# A nanobody against a DUF3717 protein

The nanobody covers one face of a helix, along with nearby loops, on a DUF3717 domain-containing protein from the Rhizobium/Agrobacterium group. This surface mixes charged and polar side chains with hydrophobic ones. Each effect described here is a computer's assessment of a predicted interface, so neither the structures nor the outcomes are measured.

Target sequence: MRPFLETSFGPTELEIIEAVLNHWRNQHAVPKESPDADIAAAVMINLFREGYQTIPELRRAAAEHKALSELVP

Starting nanobody: EVQLVESGGGLVQAGGSLRLSCAASGFDFDDYRMDWYRQAPGKQRVVVASIGIFRLVYYSNSVKGRFTISRDNAKNTVYLQMNSLKPEDTAVYYCAAKDGDDVDNRSEYWGQGTQVTVSS

A model of the two together, with the target as the first chain:
Amino acid sequence: MRPFLETSFGPTELEIIEAVLNHWRNQHAVPKESPDADIAAAVMINLFREGYQTIPELRRAAAEHKALSELVP
Amino acid sequence: EVQLVESGGGLVQAGGSLRLSCAASGFDFDDYRMDWYRQAPGKQRVVVASIGIFRLVYYSNSVKGRFTISRDNAKNTVYLQMNSLKPEDTAVYYCAAKDGDDVDNRSEYWGQGTQVTVSS
């Protein structure tokens, strides 16, 4: 199985990541241009790479992620 | 009323540069992903670059390393800096805006296009 670098993200894949990220930051009152949003973006990109590649899957994985839980209450 | 107005196209020699702008109005620009597409004569419109609301960017393989997308939310404007232009970059370039909040029922808007012609 090849790593992420051989599977290119297209506009649709980035759209999924950003939709989940925007929903997450609105839910937790996190500004778009903030260190917390940058950390959450990195986590969600990694979760997408791990195979959570639909909005419901990625949203669920993010809600259960320890690093994001520790970032906000 | 939503408007996307592209500018900056023109005729340029191979190896040259152009900077396209797309000025937006009529919607909350900060909440929209902005795309540049192009359509060469006789071909389908294809995505060239995208910049999201969190500054995540995408480039097609054909322009990666030569083109740079950016956005200025204070001016409601997205840019495409095109360097090292080749004749195969000749196309009408379109700006598109897609709602970042609602993937399933997303609003999308398109500009009128601006012609880019690269002579050899």

## The central helix and its flanks

Round 1 makes G100V in the binder's CDR3 loop, where Gly100 only grazes target Ala19. Does G100V make the predicted association less stable? No, it becomes more stable, and the mutation is kept. Val100 rests against target Glu18, probably adding contact surface that glycine cannot supply.

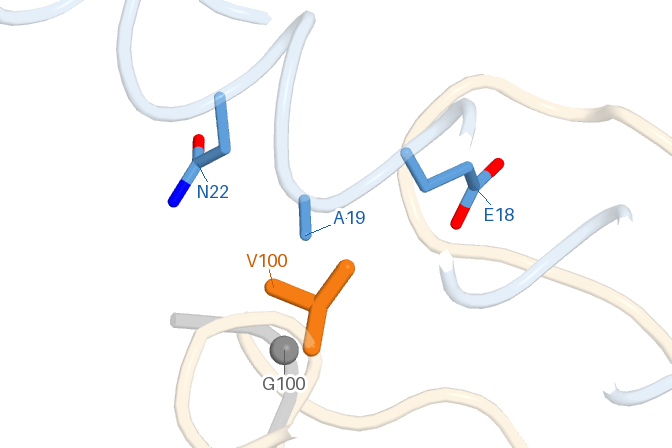
G100V is shown with the old residue in gray, the new one in orange, and target Glu18, Ala19 and Asn22 in blue. In every panel, a dashed line is a polar contact in that particular model; the discussion ignores those that don't recur across predictions.

Round 2 makes D31Q+V57H. Binder Asp31, in CDR1, forms a salt bridge with target Lys32. Binder Val57, in CDR2, lies against target Phe4 and Glu6 and makes backbone hydrogen bonds with Leu5 and Thr7. Is the interaction likely to be reinforced by this pair? Yes, the predicted gain is large, and both mutations are carried forward.

Gln31 only brushes target Asn22, Arg25 and Lys32. His57 contacts target Thr7 and Ser8, hydrogen-bonds to the Thr7 backbone, and pairs backbone to backbone with Phe9. Binder Leu56 gains target Phe4, Phe9 and Ile17, while binder Arg33 and Val47 leave target Pro11. CDR2 seems to settle into a more hydrophobic seat, though this round cannot divide the credit between the mutations.

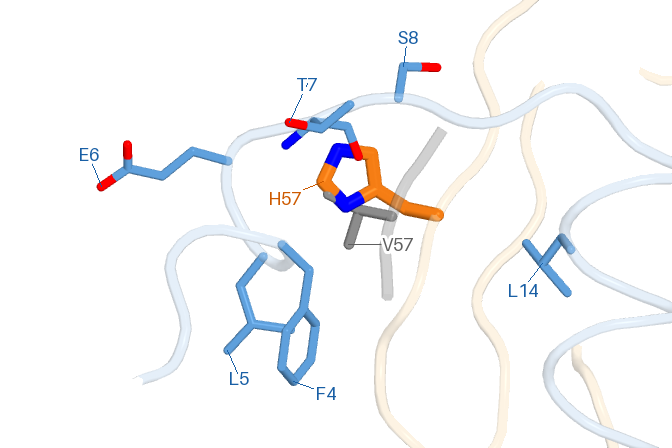
V57H is shown with target Phe4, Leu5, Glu6, Thr7, Ser8 and Leu14.

Round 3 applies Q31D to the glutamine that skims target Asn22, Arg25 and Lys32. Does restoring aspartate strengthen binding? No, predicted binding gets weaker, so Gln31 stays. The salt bridge to target Lys32 returns, and binder Arg106 gains one with target Glu15, so the contacts do not explain the loss. One possibility is that stripping water from the aspartate costs more than its ion pair repays.

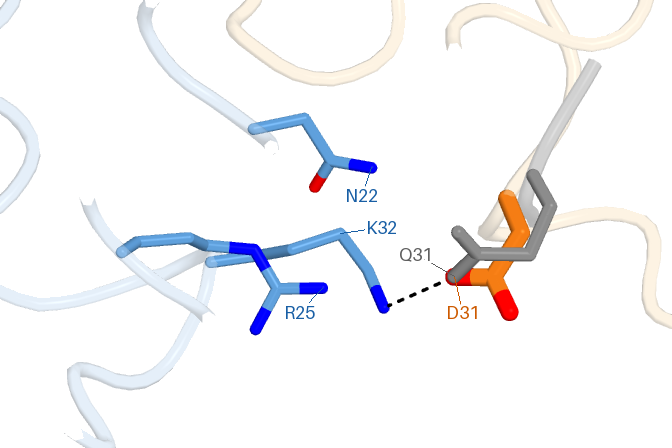
Q31D is shown with target Asn22, Arg25 and Lys32.

Round 4 makes R33Q+S107P. Binder Arg33 leans on target Leu14, and binder Ser107 has no lasting contact with the target. What is the predicted effect on binding? Positive, and this becomes the best design so far.

Gln33 lightly touches target Leu14 and Glu15, and Pro107 makes no steady contact. Binder Lys98 gains a salt bridge with target Glu15, binder His57 reaches target Leu5, and binder Arg55 nears target Arg2. Binder Asp30 loses its backbone hydrogen bond to target Lys32. Removing arginine may let Lys98 pair with Glu15, or proline may stiffen CDR3, but neither mutation is tested alone.

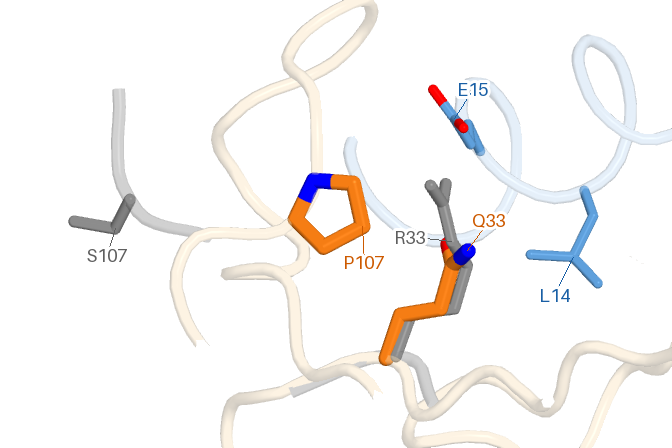
R33Q+S107P is shown with target Leu14 and Glu15.

## The target's N-terminal loop and the polar rim

Round 5 makes H57N+Y59S. Binder His57 touches target Leu5, Thr7 and Ser8 and bonds to the backbones of Thr7 and Phe9, while binder Tyr59 has a backbone hydrogen bond to target Ser8. Does the pair make the association less stable? No, predicted stability is about the same, and the best design so far is unchanged. Asn57 only grazes target Leu14, and Ser59 has no lasting contact, which suggests that the lost contacts are dispensable here.

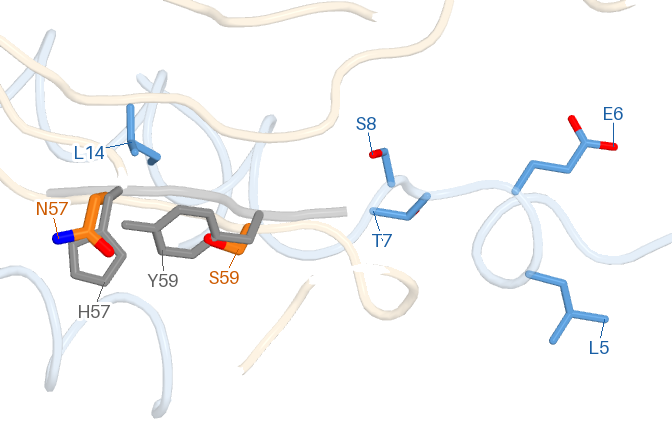
H57N+Y59S is shown with target Leu5, Glu6, Thr7, Ser8 and Leu14.

Round 6 makes R55N+D101Y. Binder Arg55 forms a salt bridge with target Glu33 but sits near the like charge of Arg2, and binder Asp101 hydrogen-bonds to target Asn22. Is the interaction likely to be reinforced? No, it is predicted to be severely undermined, and the pair is dropped. The binder can no longer be placed reliably, so there are no new contacts to interpret, and this round alone cannot say which mutation is responsible.

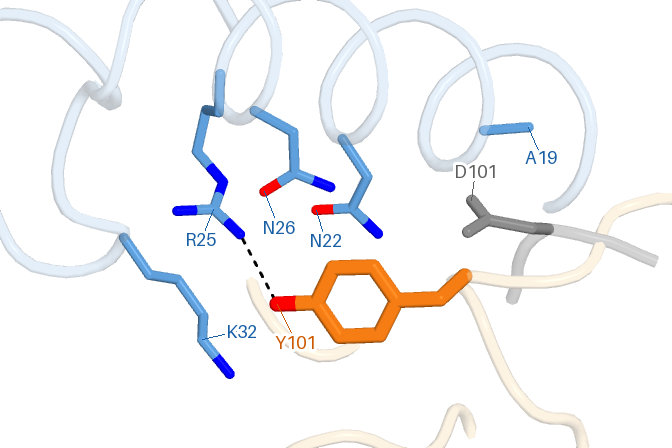
D101Y is shown with target Ala19, Asn22, Arg25, Asn26 and Lys32.

Round 7 restores two starting residues with H57V+V100G. Binder His57 lies along target Leu5, Thr7, Ser8 and Phe9, and binder Val100 now touches both Glu18 and Asn22 of the target. Does the reversal strengthen binding? No, predicted binding gets much weaker, so His57 and Val100 remain.

Val57 keeps only the backbone pairing with target Phe9, and Gly100 has no steady contact. Binder Ile53 loses target Lys32, binder Leu56 loses target Phe4, and binder Arg55 moves away from target Arg2. Given round 1, the missing Val100 side chain probably accounts for part of the loss.

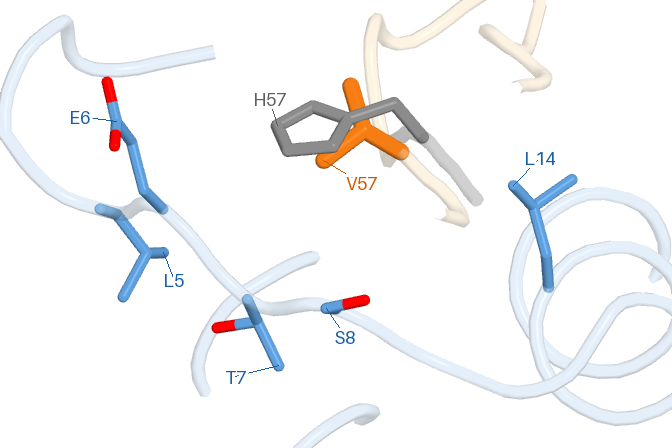
H57V is shown with target Leu5, Glu6, Thr7, Ser8 and Leu14.

Round 8 makes P107D+E108R at two CDR3 positions that have no regular contact with the target. What is the expected effect on binding? Negative, and neither mutation is kept. Arg108 forms a salt bridge with target Glu15, while binder Lys98 loses its own and merely rests against that glutamate. Binder Val100 also loses target Asn22, and binder Val103 loses Glu15. The new ion pair appears to replace an existing one at the expense of nearby packing.

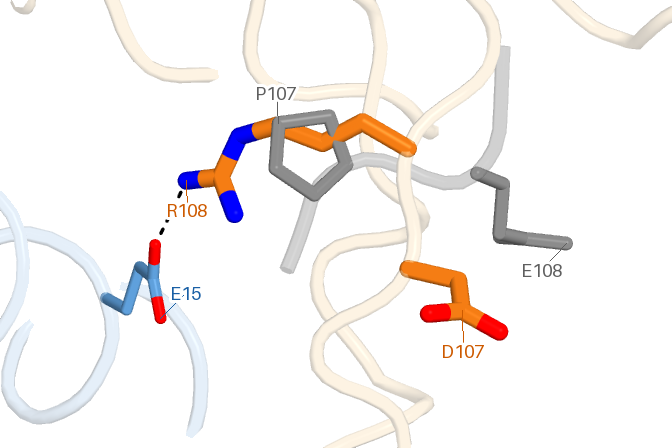
P107D+E108R is shown with target Glu15, with the old binder laid onto the new pose.

## The surface around target Asn22 and Glu33

Round 9 makes F54M. Binder Phe54 nestles against target Glu18, Leu21, Asn22, Arg25 and Lys32 and makes a backbone hydrogen bond to Glu18. Does F54M make the association less stable? Yes, it is predicted to be far less stable, and Phe54 stays. No dependable arrangement of the complex emerges. Methionine is hydrophobic too, but its flexible chain probably cannot stand in for a broad, rigid ring.

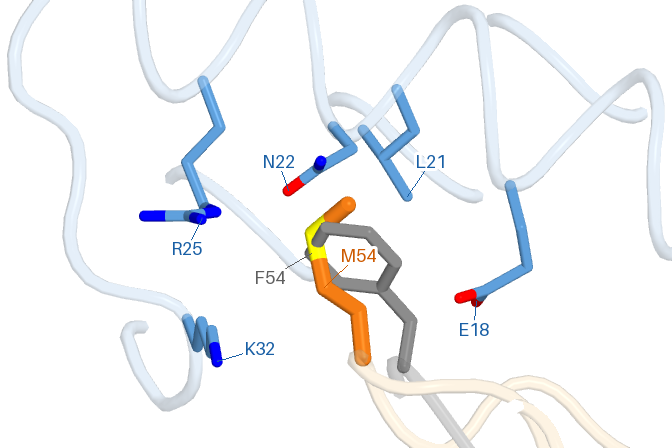
F54M is shown with target Glu18, Leu21, Asn22, Arg25 and Lys32.

Round 10 makes R55S+Y59F. Binder Arg55 pairs with target Glu33 near Arg2, and binder Tyr59 bonds through its backbone to target Ser8. Is the interaction likely to be reinforced? No, it is predicted to be left as is, and the pair is not adopted.

Ser55 just brushes target Glu18, Phe59 keeps the backbone bond, and binder Asp30 regains its bond to target Lys32. Removing Arg55 takes away both an attraction and a repulsion, which may roughly cancel, and a backbone bond has no need of the tyrosine hydroxyl.

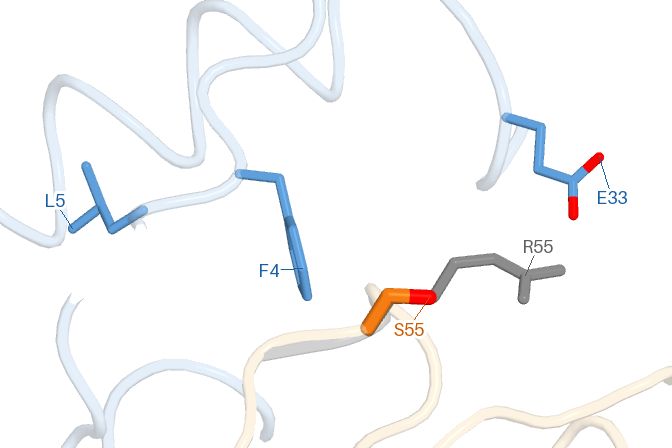
R55S is shown with target Phe4, Leu5 and Glu33.

Round 11 makes D101Y alone, replacing the binder aspartate that hydrogen-bonds to target Asn22. Does it strengthen binding? No, predicted binding gets far weaker, and Asp101 is retained. The binder's position is again uncertain, so this mutation is enough to produce a loss like that of round 6. The cause could be the missing hydrogen bond, the missing charge or the bulk of the ring.

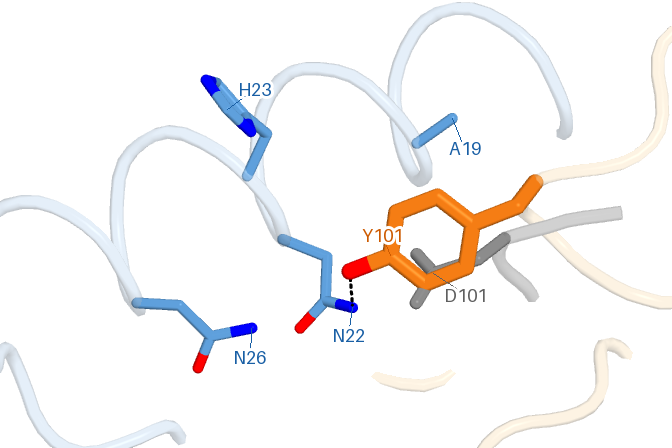
D101Y is shown with target Ala19, Asn22, His23 and Asn26.

Round 12 applies R55H to the binder arginine beside target Glu33 and Arg2. What is the modelled effect on binding? Neutral, so the best design so far keeps Arg55. His55 makes only glancing contact with target Arg2, Leu5, Glu18 and Glu33, and binder Asp30 again bonds to target Lys32. As with serine, giving up the salt bridge seems to cost little overall.

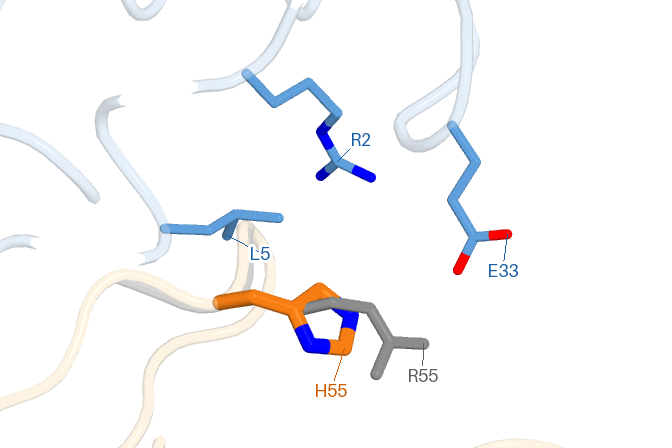
R55H is shown with target Arg2, Leu5 and Glu33.

## Target Glu18 and the neighboring hydrophobic patch

Round 13 makes Q33S+F54E. Binder Gln33 lightly touches target Leu14 and Glu15, while binder Phe54 covers target Glu18, Leu21, Asn22, Arg25 and Lys32. Does the pair make the association less stable? Yes, computed stability falls sharply, and both mutations are discarded. The prediction settles on no reliable placement. Losing the ring and bringing a negative charge near target Glu18 is a plausible cause, although Q33S may contribute.

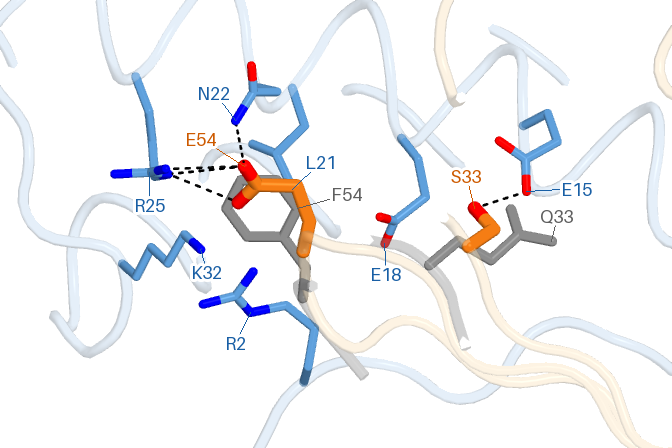
Q33S+F54E is shown with target Arg2, Glu15, Glu18, Leu21, Asn22, Arg25 and Lys32.

Round 14 makes L56V, where binder Leu56 sits among target Phe4, Phe9, Leu14, Ile17 and Glu18. Is the interaction likely to be reinforced by L56V? No, it is predicted to be greatly undermined, and leucine stays.

Val56 still touches target Phe9, Leu14 and Glu18 and adds a backbone hydrogen bond to Glu18, but it misses Phe4 and Ile17. Binder His57 loses target Leu5 and its bond to Thr7. New contacts from binder Asp30, Gln33 and Asn73 to target Lys32, Leu14 and Glu33, respectively, do not compensate. Valine is probably too short to fill this hydrophobic patch.

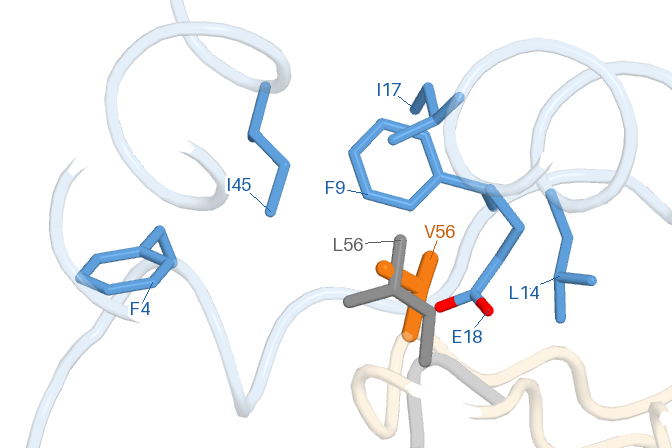
L56V is shown with target Phe4, Phe9, Leu14, Ile17, Glu18 and Ile45.

Round 15 makes Q31H+V100Y. Binder Gln31 skims target Asn22 and Lys32, and binder Val100 rests on target Glu18 and Asn22. Does the pair strengthen binding? No, predicted binding gets much weaker, and the pair is set aside. The modelled complex is too uncertain to show contacts. Tyrosine may be too large for the space valine occupies, but its effect cannot be separated from that of His31.

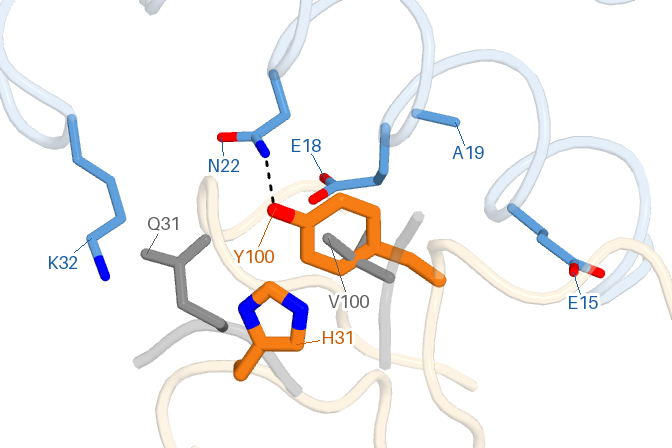
Q31H+V100Y is shown with target Glu15, Glu18, Ala19, Asn22 and Lys32.

Round 16 makes F54K, replacing the binder ring that lies against target Glu18, Leu21, Asn22, Arg25 and Lys32. What is the predicted effect on binding? Negative, and strongly so, which leaves Phe54 in place. Once more the binder has no trustworthy position. Lysine could in principle pair with target Glu18, but this result, like those with methionine and glutamate, suggests that the site depends on the ring's shape.

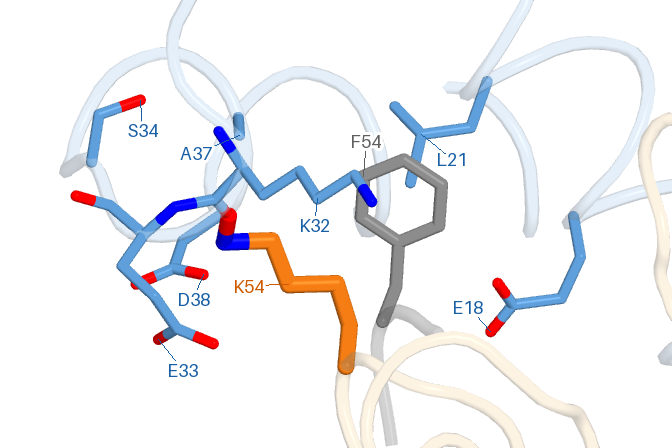
F54K is shown with target Glu18, Leu21, Lys32, Glu33, Ser34, Ala37 and Asp38.

Round 17 makes H57S, where binder His57 touches target Leu5, Thr7 and Ser8 and bonds to the Thr7 and Phe9 backbones. Does H57S make the association less stable? No, predicted stability is about the same, and the mutation is not carried forward. Ser57 keeps only the backbone pairing with target Phe9. Together with round 5, this suggests that smaller polar residues can serve about as well as histidine.

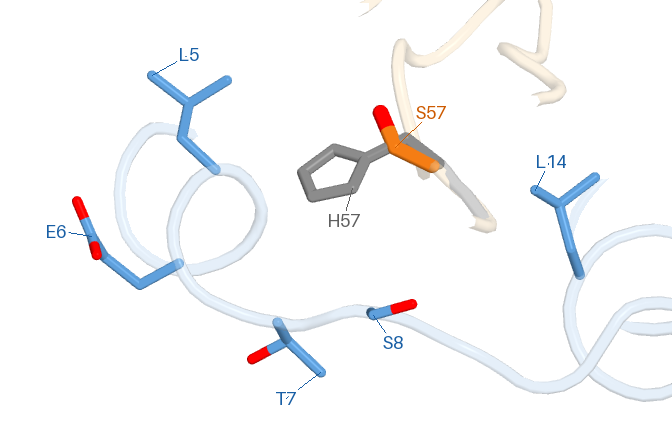
H57S is shown with target Leu5, Glu6, Thr7, Ser8 and Leu14.

## The whole interface

The best design overall comes from round 4 and carries D31Q+R33Q+V57H+G100V+S107P. It is predicted to bind far better than the starting nanobody, and its interface is modelled with confidence.

Final sequence: EVQLVESGGGLVQAGGSLRLSCAASGFDFDQYQMDWYRQAPGKQRVVVASIGIFRLHYYSNSVKGRFTISRDNAKNTVYLQMNSLKPEDTAVYYCAAKDVDDVDNRPEYWGQGTQVTVSS

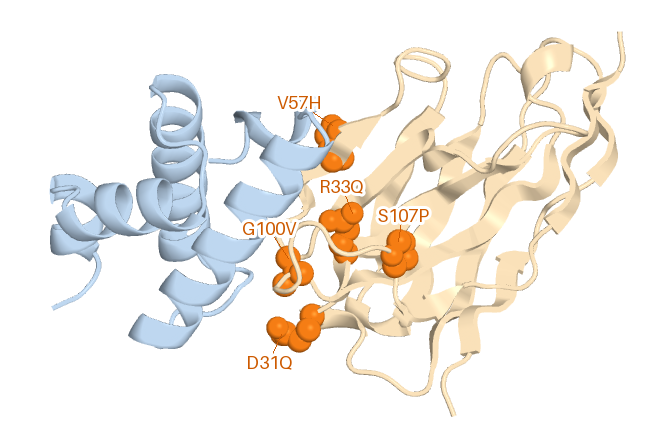
The final complex is shown with the target in pale blue, the binder in pale orange, and the side chains that differ from the start as orange spheres.

The predictions favor a binder anchored by two hydrophobic CDR2 residues. Position 54 wants a phenylalanine ring against target Leu21 and its polar neighbors, and position 56 wants a leucine long enough to reach target Phe4 and Ile17. In CDR3, they favor a compact valine at 100 against target Glu18 and Asn22, and an aspartate at 101 bonded to Asn22. Binder Ile53, Tyr58, Lys98, Val103 and Asp104 also meet the target, but no round mutates them.

Around this core, neutral glutamine is preferred to aspartate at binder position 31, and Gln33 and Pro107 are favored as a pair. Position 55 accepts arginine, histidine or serine, position 57 accepts histidine, serine or asparagine, and position 59 tolerates phenylalanine or serine in the combinations tried.

The predictions argue against replacing binder Phe54 with a flexible or charged side chain, shortening Leu56, removing the Val100 side chain, or placing tyrosine at 101 and possibly at 100. They also give no reason to chase salt bridges to target Lys32 or an alternative partner for Glu15. On this surface, close packing appears to count for more than an added ion pair.